# Tuning a minibinder against a FeoA family protein

Our target was a FeoA family protein from Methanococcus voltae, a member of a family associated with ferrous iron uptake.

Target sequence: MIYFGSPYKSGESQKFERLADKNVGKYTILKVENNPETHTSCKKLNEMGLITGKMVKVVINDKKGPLTIVIGNTKVAISRKLANNIYVN

We began with an 82-residue minibinder: SEEDEEEFEELNEKGRRNRVFRLNPRMSDKRLDRVFKRIYKRLGKYFPSKKSFDRYMRKVRRELRKSKSPKDPRYIFEELLQ

Structure prediction before any mutation:
């Protein structure tokens, strides 16, 4: 069973939008979750410039398969699992 | 040369092999078709269907053809997909 959301967030009005859910466009990285399963991939993305406060561009997201994003001058295909660890606005 | 390799393995932090596919703007459509077949063979499980994969790769090809500079970005496909 997958738990969605937290009951404690209803009164805070926080807008944590996951990169996996975003259409083509440019977004600012708010947070990257540290998850043991994705830690190595997130560290590699961080070394490429995917860090809080920086821009990322989504260029492909059909909402079913991998995303393609632009970090600096590099286009990278990332899994939906990895993109769900990345919050943007 | 190593710059033109479409597929190679790279050790990650845990010492495990990662399969990396590197696409660049200079690849012919025929060469891209060969690489796309190899990507599908290894990474097709991340796509819900062959049609989804084909649509995704048509968009990848389109994005590659937008690059006009020698230093334009390259596509990197690797175990970042999991």
């Amino acid at each position: 069973m997958i738990y969605f959301g937290s009951p404690y967030k209803s009164g805070e009005s926080q807008k944590f939008e996951r990169l996996a859910d975003k259409n083509v466009g440019k977004y600012t990285i708010l947070k990257v979750e540290n998850n043991p399963e994705t830690h190595t991939s997130c560290k590699k993305l961080n070394e490429m410039g995917l860090i809080t406060g920086k821009m990322v561009k989504v260029v492909i997201n059909d909402k079913k398969g991998p995303l393609t994003i632009v970090i600096g001058n590099t286009k990278v295909a990332i899994s939906r699992k990895l993109a769900n660890n990345i919050y943007v606005n | 040369s190593e710059e033109d390799e479409e597929e190679f393995e790279e050790l990650n932090e845990k010492g495990r092999r990662n399969r990396v596919f590197r696409l660049n703007p200079r690849m012919s459509d025929k060469r891209l078709d060969r690489v796309f077949k190899r990507i599908y063979k290894r990474l097709g499980k991340y796509f819900p269907s062959k049609k989804s994969f084909d649509r995704y790769m048509r968009k990848v090809r389109r994005e590659l053809r937008k690059s006009k500079s020698p230093k334009d970005p390259r596509y990197i496909f690797e175990e970042l997909l999991q």

The site on the target combined a helical patch around K43 and K44, a strand running through K75 and A77, and a neighboring surface formed by I60, P66 and T68. All structures and binding effects here were computed, and none was tested experimentally.

## 1. L80→A + L81→K

We started at the binder's tail. L80 lay against target S41, K44 and L45, while L81 met target P66, A77, I78 and S79. For this double mutant, the predicted affinity declined.

The binder moved, leaving A80 against target E37 and K81 only grazing the target. Giving up both leucines probably cost hydrophobic contact, though their shares could not be separated.

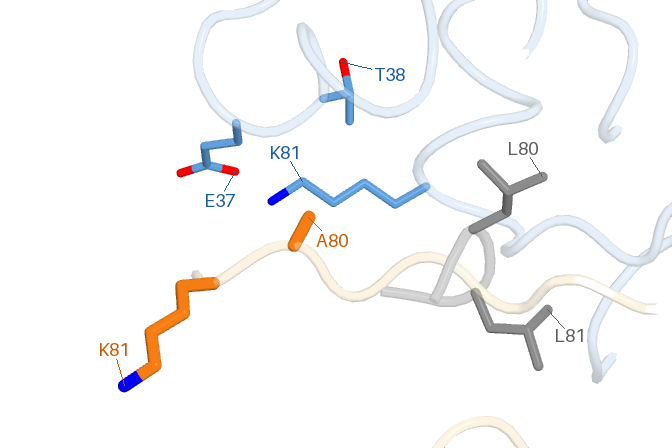
L80→A + L81→K near target E37, T38 and K81, with the old binder overlaid on the new pose, old side chains in gray, new ones in orange and target residues in blue. The close-ups each come from a single predicted structure, whose polar contacts are dashed; only those that persist from model to model count as bonds in the text.

## 2. F47→Y

Binder F47 rested on target P66, and this mutation added a hydroxyl to its ring. The short version: worse predicted binding.

Tyrosine still met the proline, but binder L81 lost target P66, A77 and I78. The local contacts offered no clear explanation.

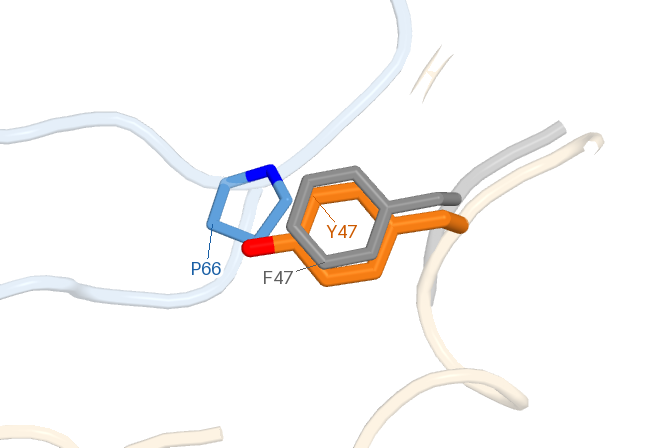
F47→Y beside target P66.

## 3. Y46→A + R74→P

Binder Y46 only brushed target K64, G65 and P66, and R74 made a backbone hydrogen bond with target K75. With both mutations, the binder appeared to bind far more tightly in the model, and this became the running best.

A46 settled against target P66, and P74 kept the backbone bond. Binder Y75 gained a hydrogen bond to target T68, and L80 gained one to target S41, although L81 lost the same contacts as in step 2. Alanine may have allowed a closer fit, and proline may have stiffened the loop before the binding strand, but neither was tested alone.

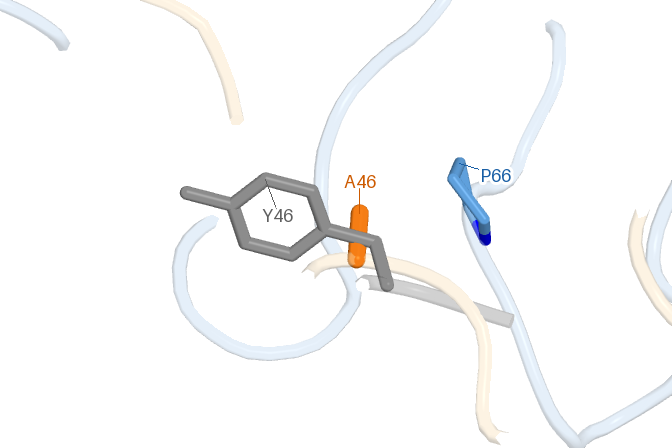
Y46→A beside target P66.

## 4. E13→M

Binder E13 formed a salt bridge with target K43. Checked in silico, methionine looked like a downgrade.

M13 lay against target T40 and K43, but it had no charge to offer the lysine. Nonpolar contact was apparently a poor trade for the salt bridge.

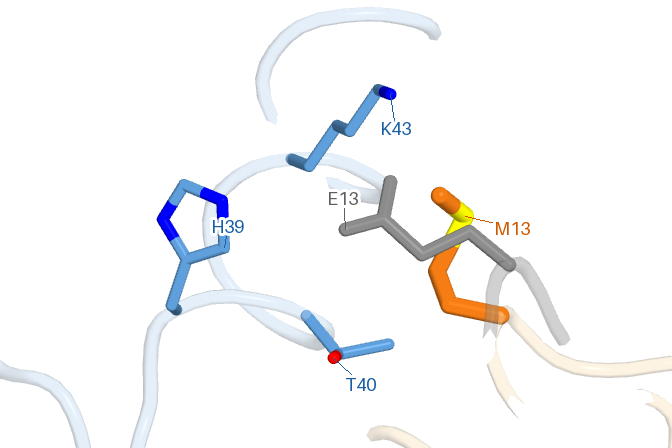
E13→M with target H39, T40 and K43.

## 5. E10→L

Binder E10 paired with the next lysine along, target K44. For the leucine variant, the computed affinity fell.

L10 found no stable partner, and binder E78 also lost its salt bridge to target K44. Leaving that lysine without either acid may have been the real cost.

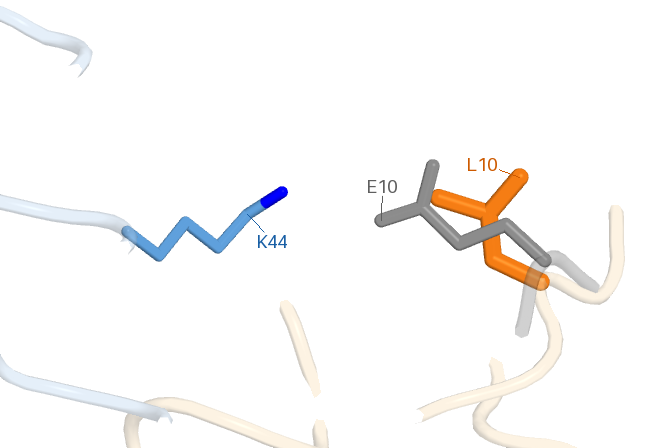
E10→L near target K44.

## 6. F47→Y + Y75→K

Binder F47 sat on target P66, while Y75 touched target T68 and K75 and hydrogen-bonded to the threonine. In short, the prediction was much worse binding.

Y47 stayed on the proline, but the binder shifted, and its new K75 took over the backbone bonds that I76 had made with target K75 and A77. Placing a lysine opposite a lysine may have pushed the strand out of register. F47→Y had been unfavorable on an earlier design, however, so the blame may have been shared.

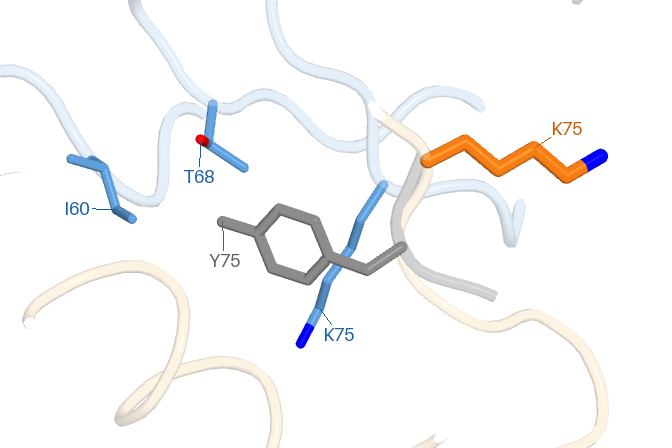
Y75→K with target I60, T68 and K75.

## 7. Y56→M

Binder Y56 lay across target I60, P66 and L67, hydrogen-bonding to T68 and to the backbone of L67. With methionine, the binder was predicted to bind far less tightly.

M56 retained only target P66, and binder Y75 lost its bond to target T68. This spot seemed to need both features of tyrosine: a broad ring to cover nonpolar surface and a hydroxyl for the polar groups beside it.

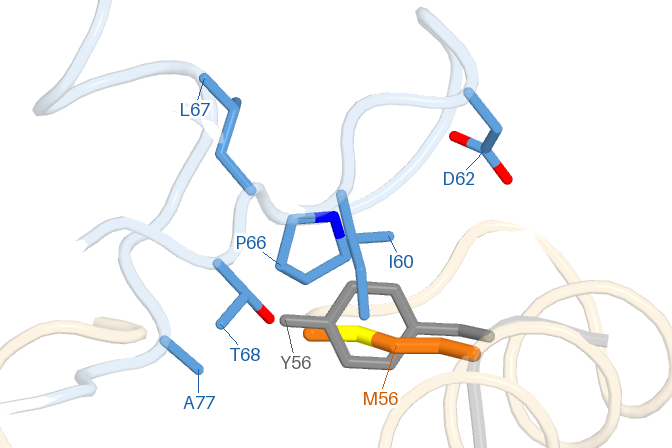
Y56→M with target I60, D62, P66, L67, T68 and A77.

## 8. E13→L

We returned to binder E13 and its salt bridge with target K43. In silico, leucine looked like a major downgrade.

L13 made no lasting contact, and binder P48 and L80 lost contacts as well. Together with step 4, this suggested that the negative charge mattered here.

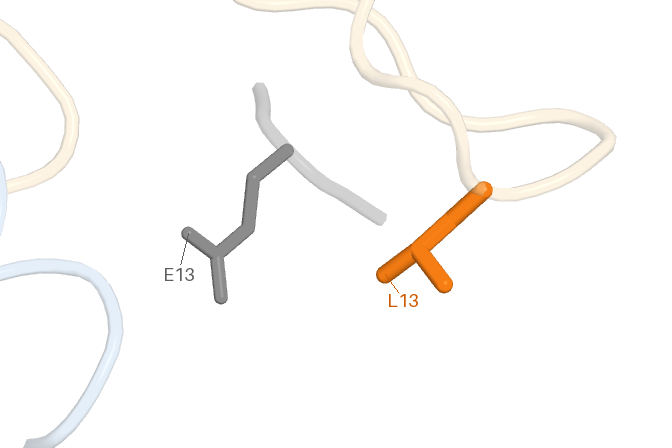
E13→L, with the old binder overlaid on the new pose and no target residue close enough to draw.

## 9. E63→G

In the running best, E63 on the binder's second helix leaned against target I60. For the glycine variant, the modeled affinity dropped sharply.

The contact vanished, as did the hydrogen bonds from binder Y56 to target L67 and from binder Y75 to target T68. Glycine tends to destabilize helices, so it may have loosened the support for this whole patch.

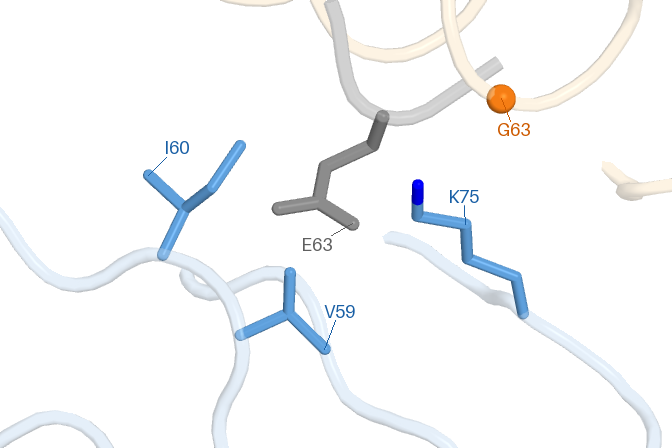
E63→G with target V59, I60 and K75.

## 10. V60→E

On the same helix, binder V60 just grazed target I60. The short version for glutamate: much worse predicted binding.

E60 reached target I60 and hydrogen-bonded to target T68, but the binder moved, and its Y56 and Y75 lost hydrogen bonds. A longer, charged side chain probably disrupted a partly nonpolar patch, and its own new bond could not compensate.

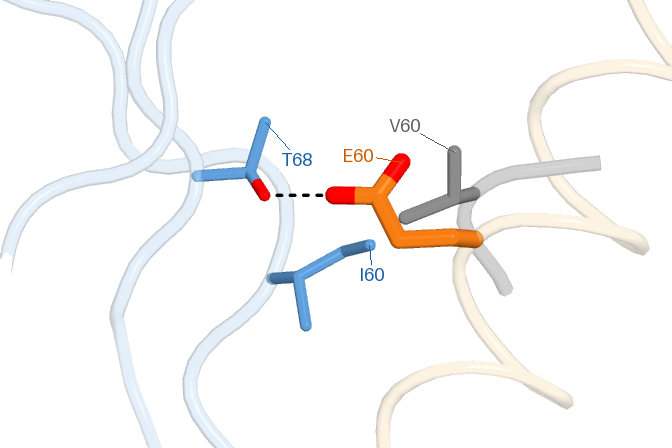
V60→E with target I60 and T68.

## 11. L80→E + L81→I

By now, binder L80 touched target T40, S41 and K44. L81 nestled among target S41, K44, L45 and L82, with a backbone bond to target S79. With this pair of mutations, the binder was expected to bind far less tightly.

E80 managed a hydrogen bond to target S41, but I81 had no stable contact, and binder Q82 lost its bonds to target A77 and S79. The added charge, isoleucine's different branching, or both may have unseated the tail.

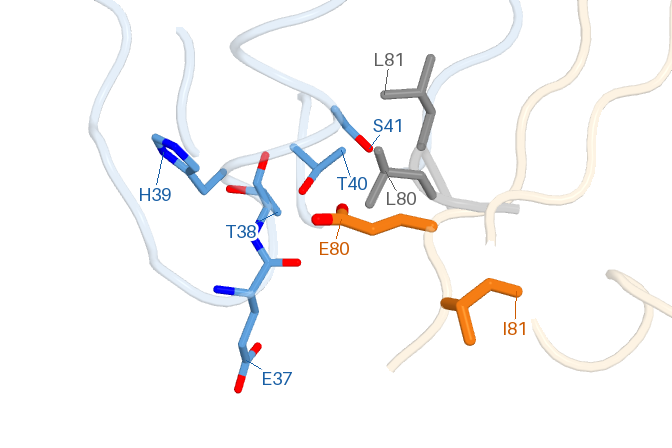
L80→E + L81→I near target E37, T38, H39, T40 and S41, with the old binder overlaid on the new pose.

## 12. R55→L

Binder R55 sat close to target K64, placing positive charges together. Checked computationally, leucine looked like a wash.

The unfavorable pairing disappeared, but L55 gained no steady contact. Any repulsion between those flexible side chains had probably been weak.

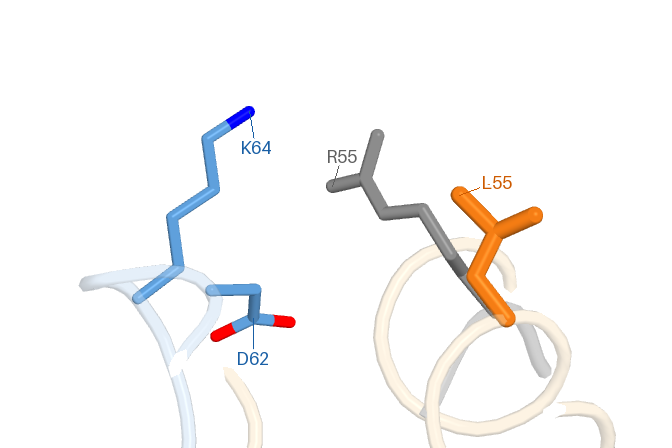
R55→L near target D62 and K64.

## 13. Y75→I

Binder Y75 contacted target T68 and K75, with a hydrogen bond to the threonine. For the isoleucine variant, the predicted affinity improved, and we carried it forward as the running best.

I75 kept only target K75, but its neighbors gained. Binder Y56 bonded to the backbone of target T68, V60 closed onto target I60, and E63 formed a salt bridge with target K75. Isoleucine suits strands, and its smaller size probably made room for the helix, without the charge that lysine had brought in step 6.

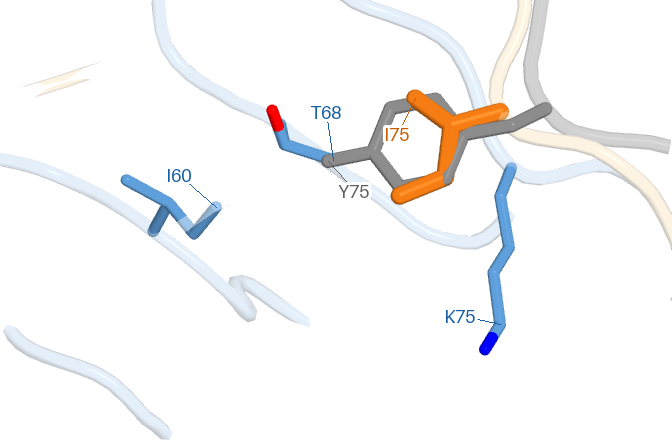
Y75→I with target I60, T68 and K75.

## 14. E10→K + K59→V

Binder E10 paired with target K44, while K59 lay along target I60 and formed a salt bridge with target D62. The prediction, in brief: much worse binding.

K10 had no steady partner, and V59 kept only target I60. The binder shifted, breaking the bridge from its E13 to target K43. Repulsion between K10 and the target's lysines was a plausible cause, though neither mutation was isolated.

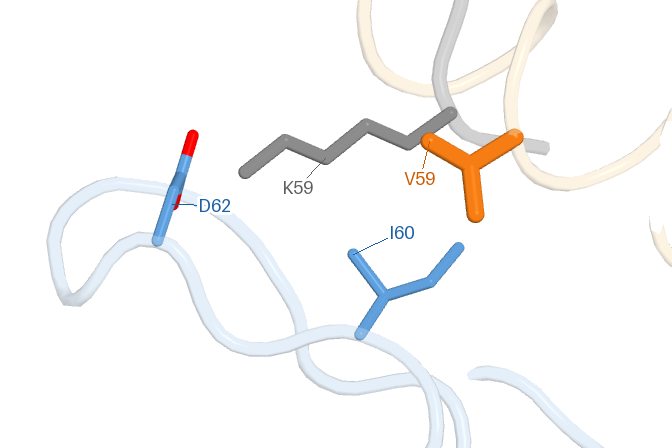
K59→V with target I60 and D62.

## 15. S52→K

Binder S52 made only glancing contact with target K64. With lysine, the binder appeared to bind about as tightly in the model.

K52 was equally peripheral, although binder A46 slipped off target P66. The long side chain could probably keep its charge in solvent.

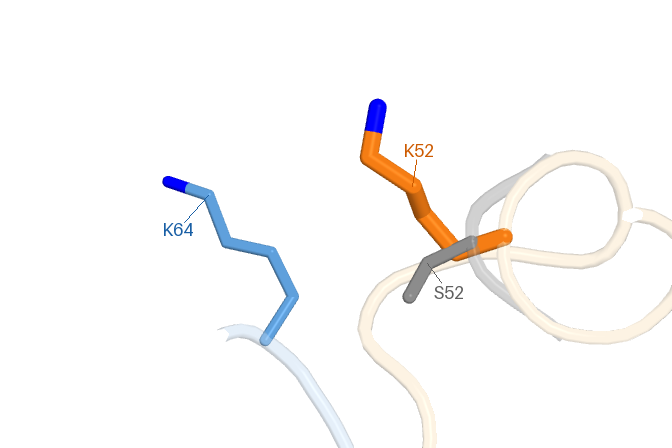
S52→K near target K64.

## 16. L80→K

Binder L80 touched target T40, S41 and K44, and its backbone bonded to S41. In silico, lysine looked like an even trade.

K80 kept target T40 and the backbone bond, so leucine seemed unnecessary here. That cast suspicion on the L81 mutations in steps 1 and 11, although those steps had put different residues at position 80.

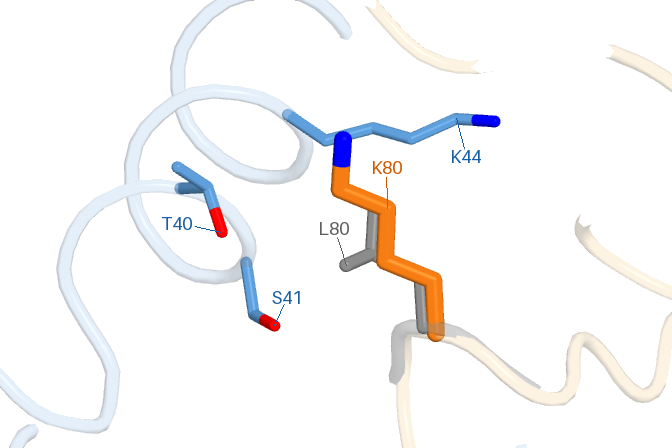
L80→K with target T40, S41 and K44.

## 17. E10→I

Binder E10 still held its salt bridge to target K44. For the isoleucine variant, the computed affinity held roughly steady.

I10 merely brushed the lysine, but binder E78 kept its own bridge, unlike in step 5. One acidic partner may have been enough for target K44, though the running best had also changed between those steps.

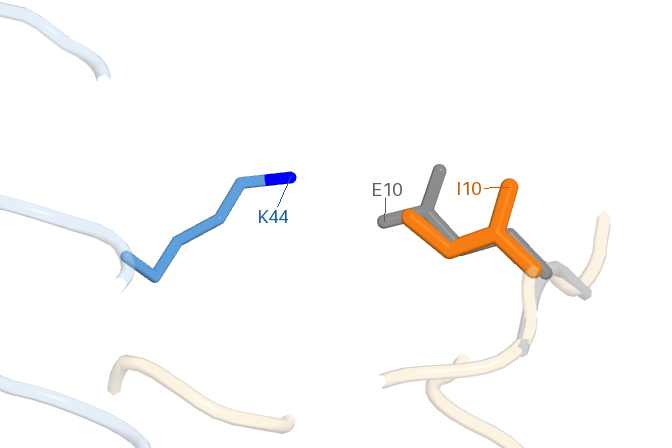
E10→I near target K44.

## 18. P73→Y

Binder P73, in the loop before the binding strand, rested against target N73 and K75. The short version for tyrosine: binding was predicted to weaken.

Y73 only skimmed target K75. The binder moved, and its Y56 lost the bond to the backbone of target T68. Proline's compact, rigid ring had probably helped to position the strand.

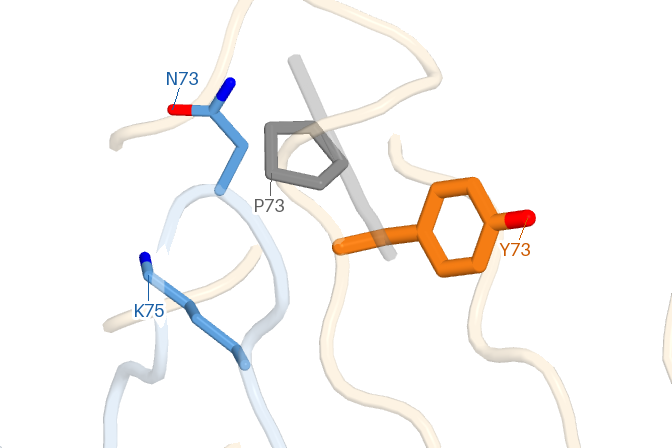
P73→Y with target N73 and K75.

## 19. K59→L

Binder K59 touched target I60 and formed a salt bridge with target D62. With leucine, the binder was predicted to bind about as tightly.

L59 touched both residues without the charge pairing. Binder I75 gained target T68, while A46 and Y56 each gave up an interaction. The salt bridge appeared dispensable when a nonpolar side chain covered the same surface.

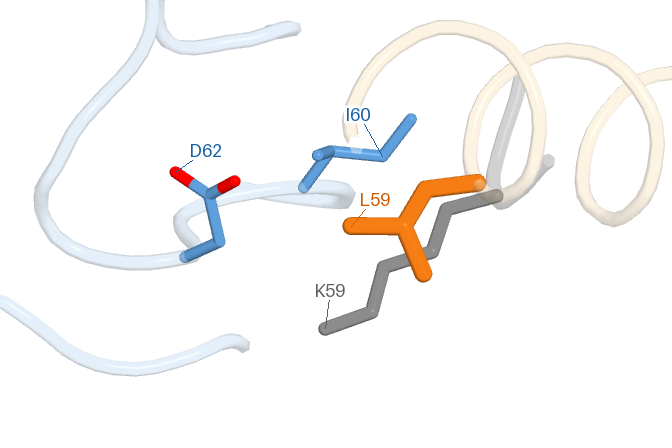
K59→L with target I60 and D62.

## What the target wanted

The best design overall came from step 13 and carried Y46→A + R74→P + Y75→I. Its predicted binding was far better than that of the starting design, and its interface was modeled with confidence.

Final sequence: SEEDEEEFEELNEKGRRNRVFRLNPRMSDKRLDRVFKRIYKRLGKAFPSKKSFDRYMRKVRRELRKSKSPKDPPIIFEELLQ

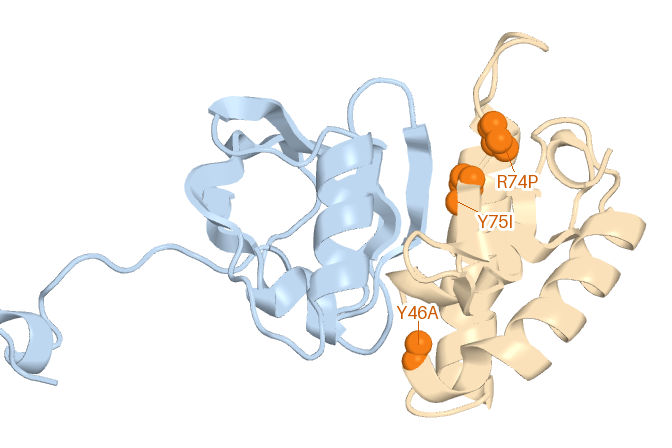
The final complex, with the target in pale blue, the binder in pale orange and side chains that differ from the start as orange spheres.

The predictions favored a binder strand paired through I76 with the backbone of target K75 and A77, with compact, uncharged isoleucine at binder position 75. They favored keeping P73 ahead of that strand, and introducing A46 and P74 as a pair.

Over target I60, P66 and T68, the models preferred the ring and hydroxyl of binder Y56, supported by F47, a small nonpolar V60, and E63 reaching to target K75. The target's helical lysines called for acids: binder E13 for K43, and apparently at least one of E10 and E78 for K44. Leucine looked the safest choice at binder position 81, against target L45, I78 and L82, although it was never changed alone.

Binder positions 52, 55, 59 and 80 each tolerated a substitution with no predicted gain. The changes to avoid were removing the charge at 13, putting glycine at 63 or glutamate at 60, and probably placing lysine at 10 or 75, opposite the target's own lysines.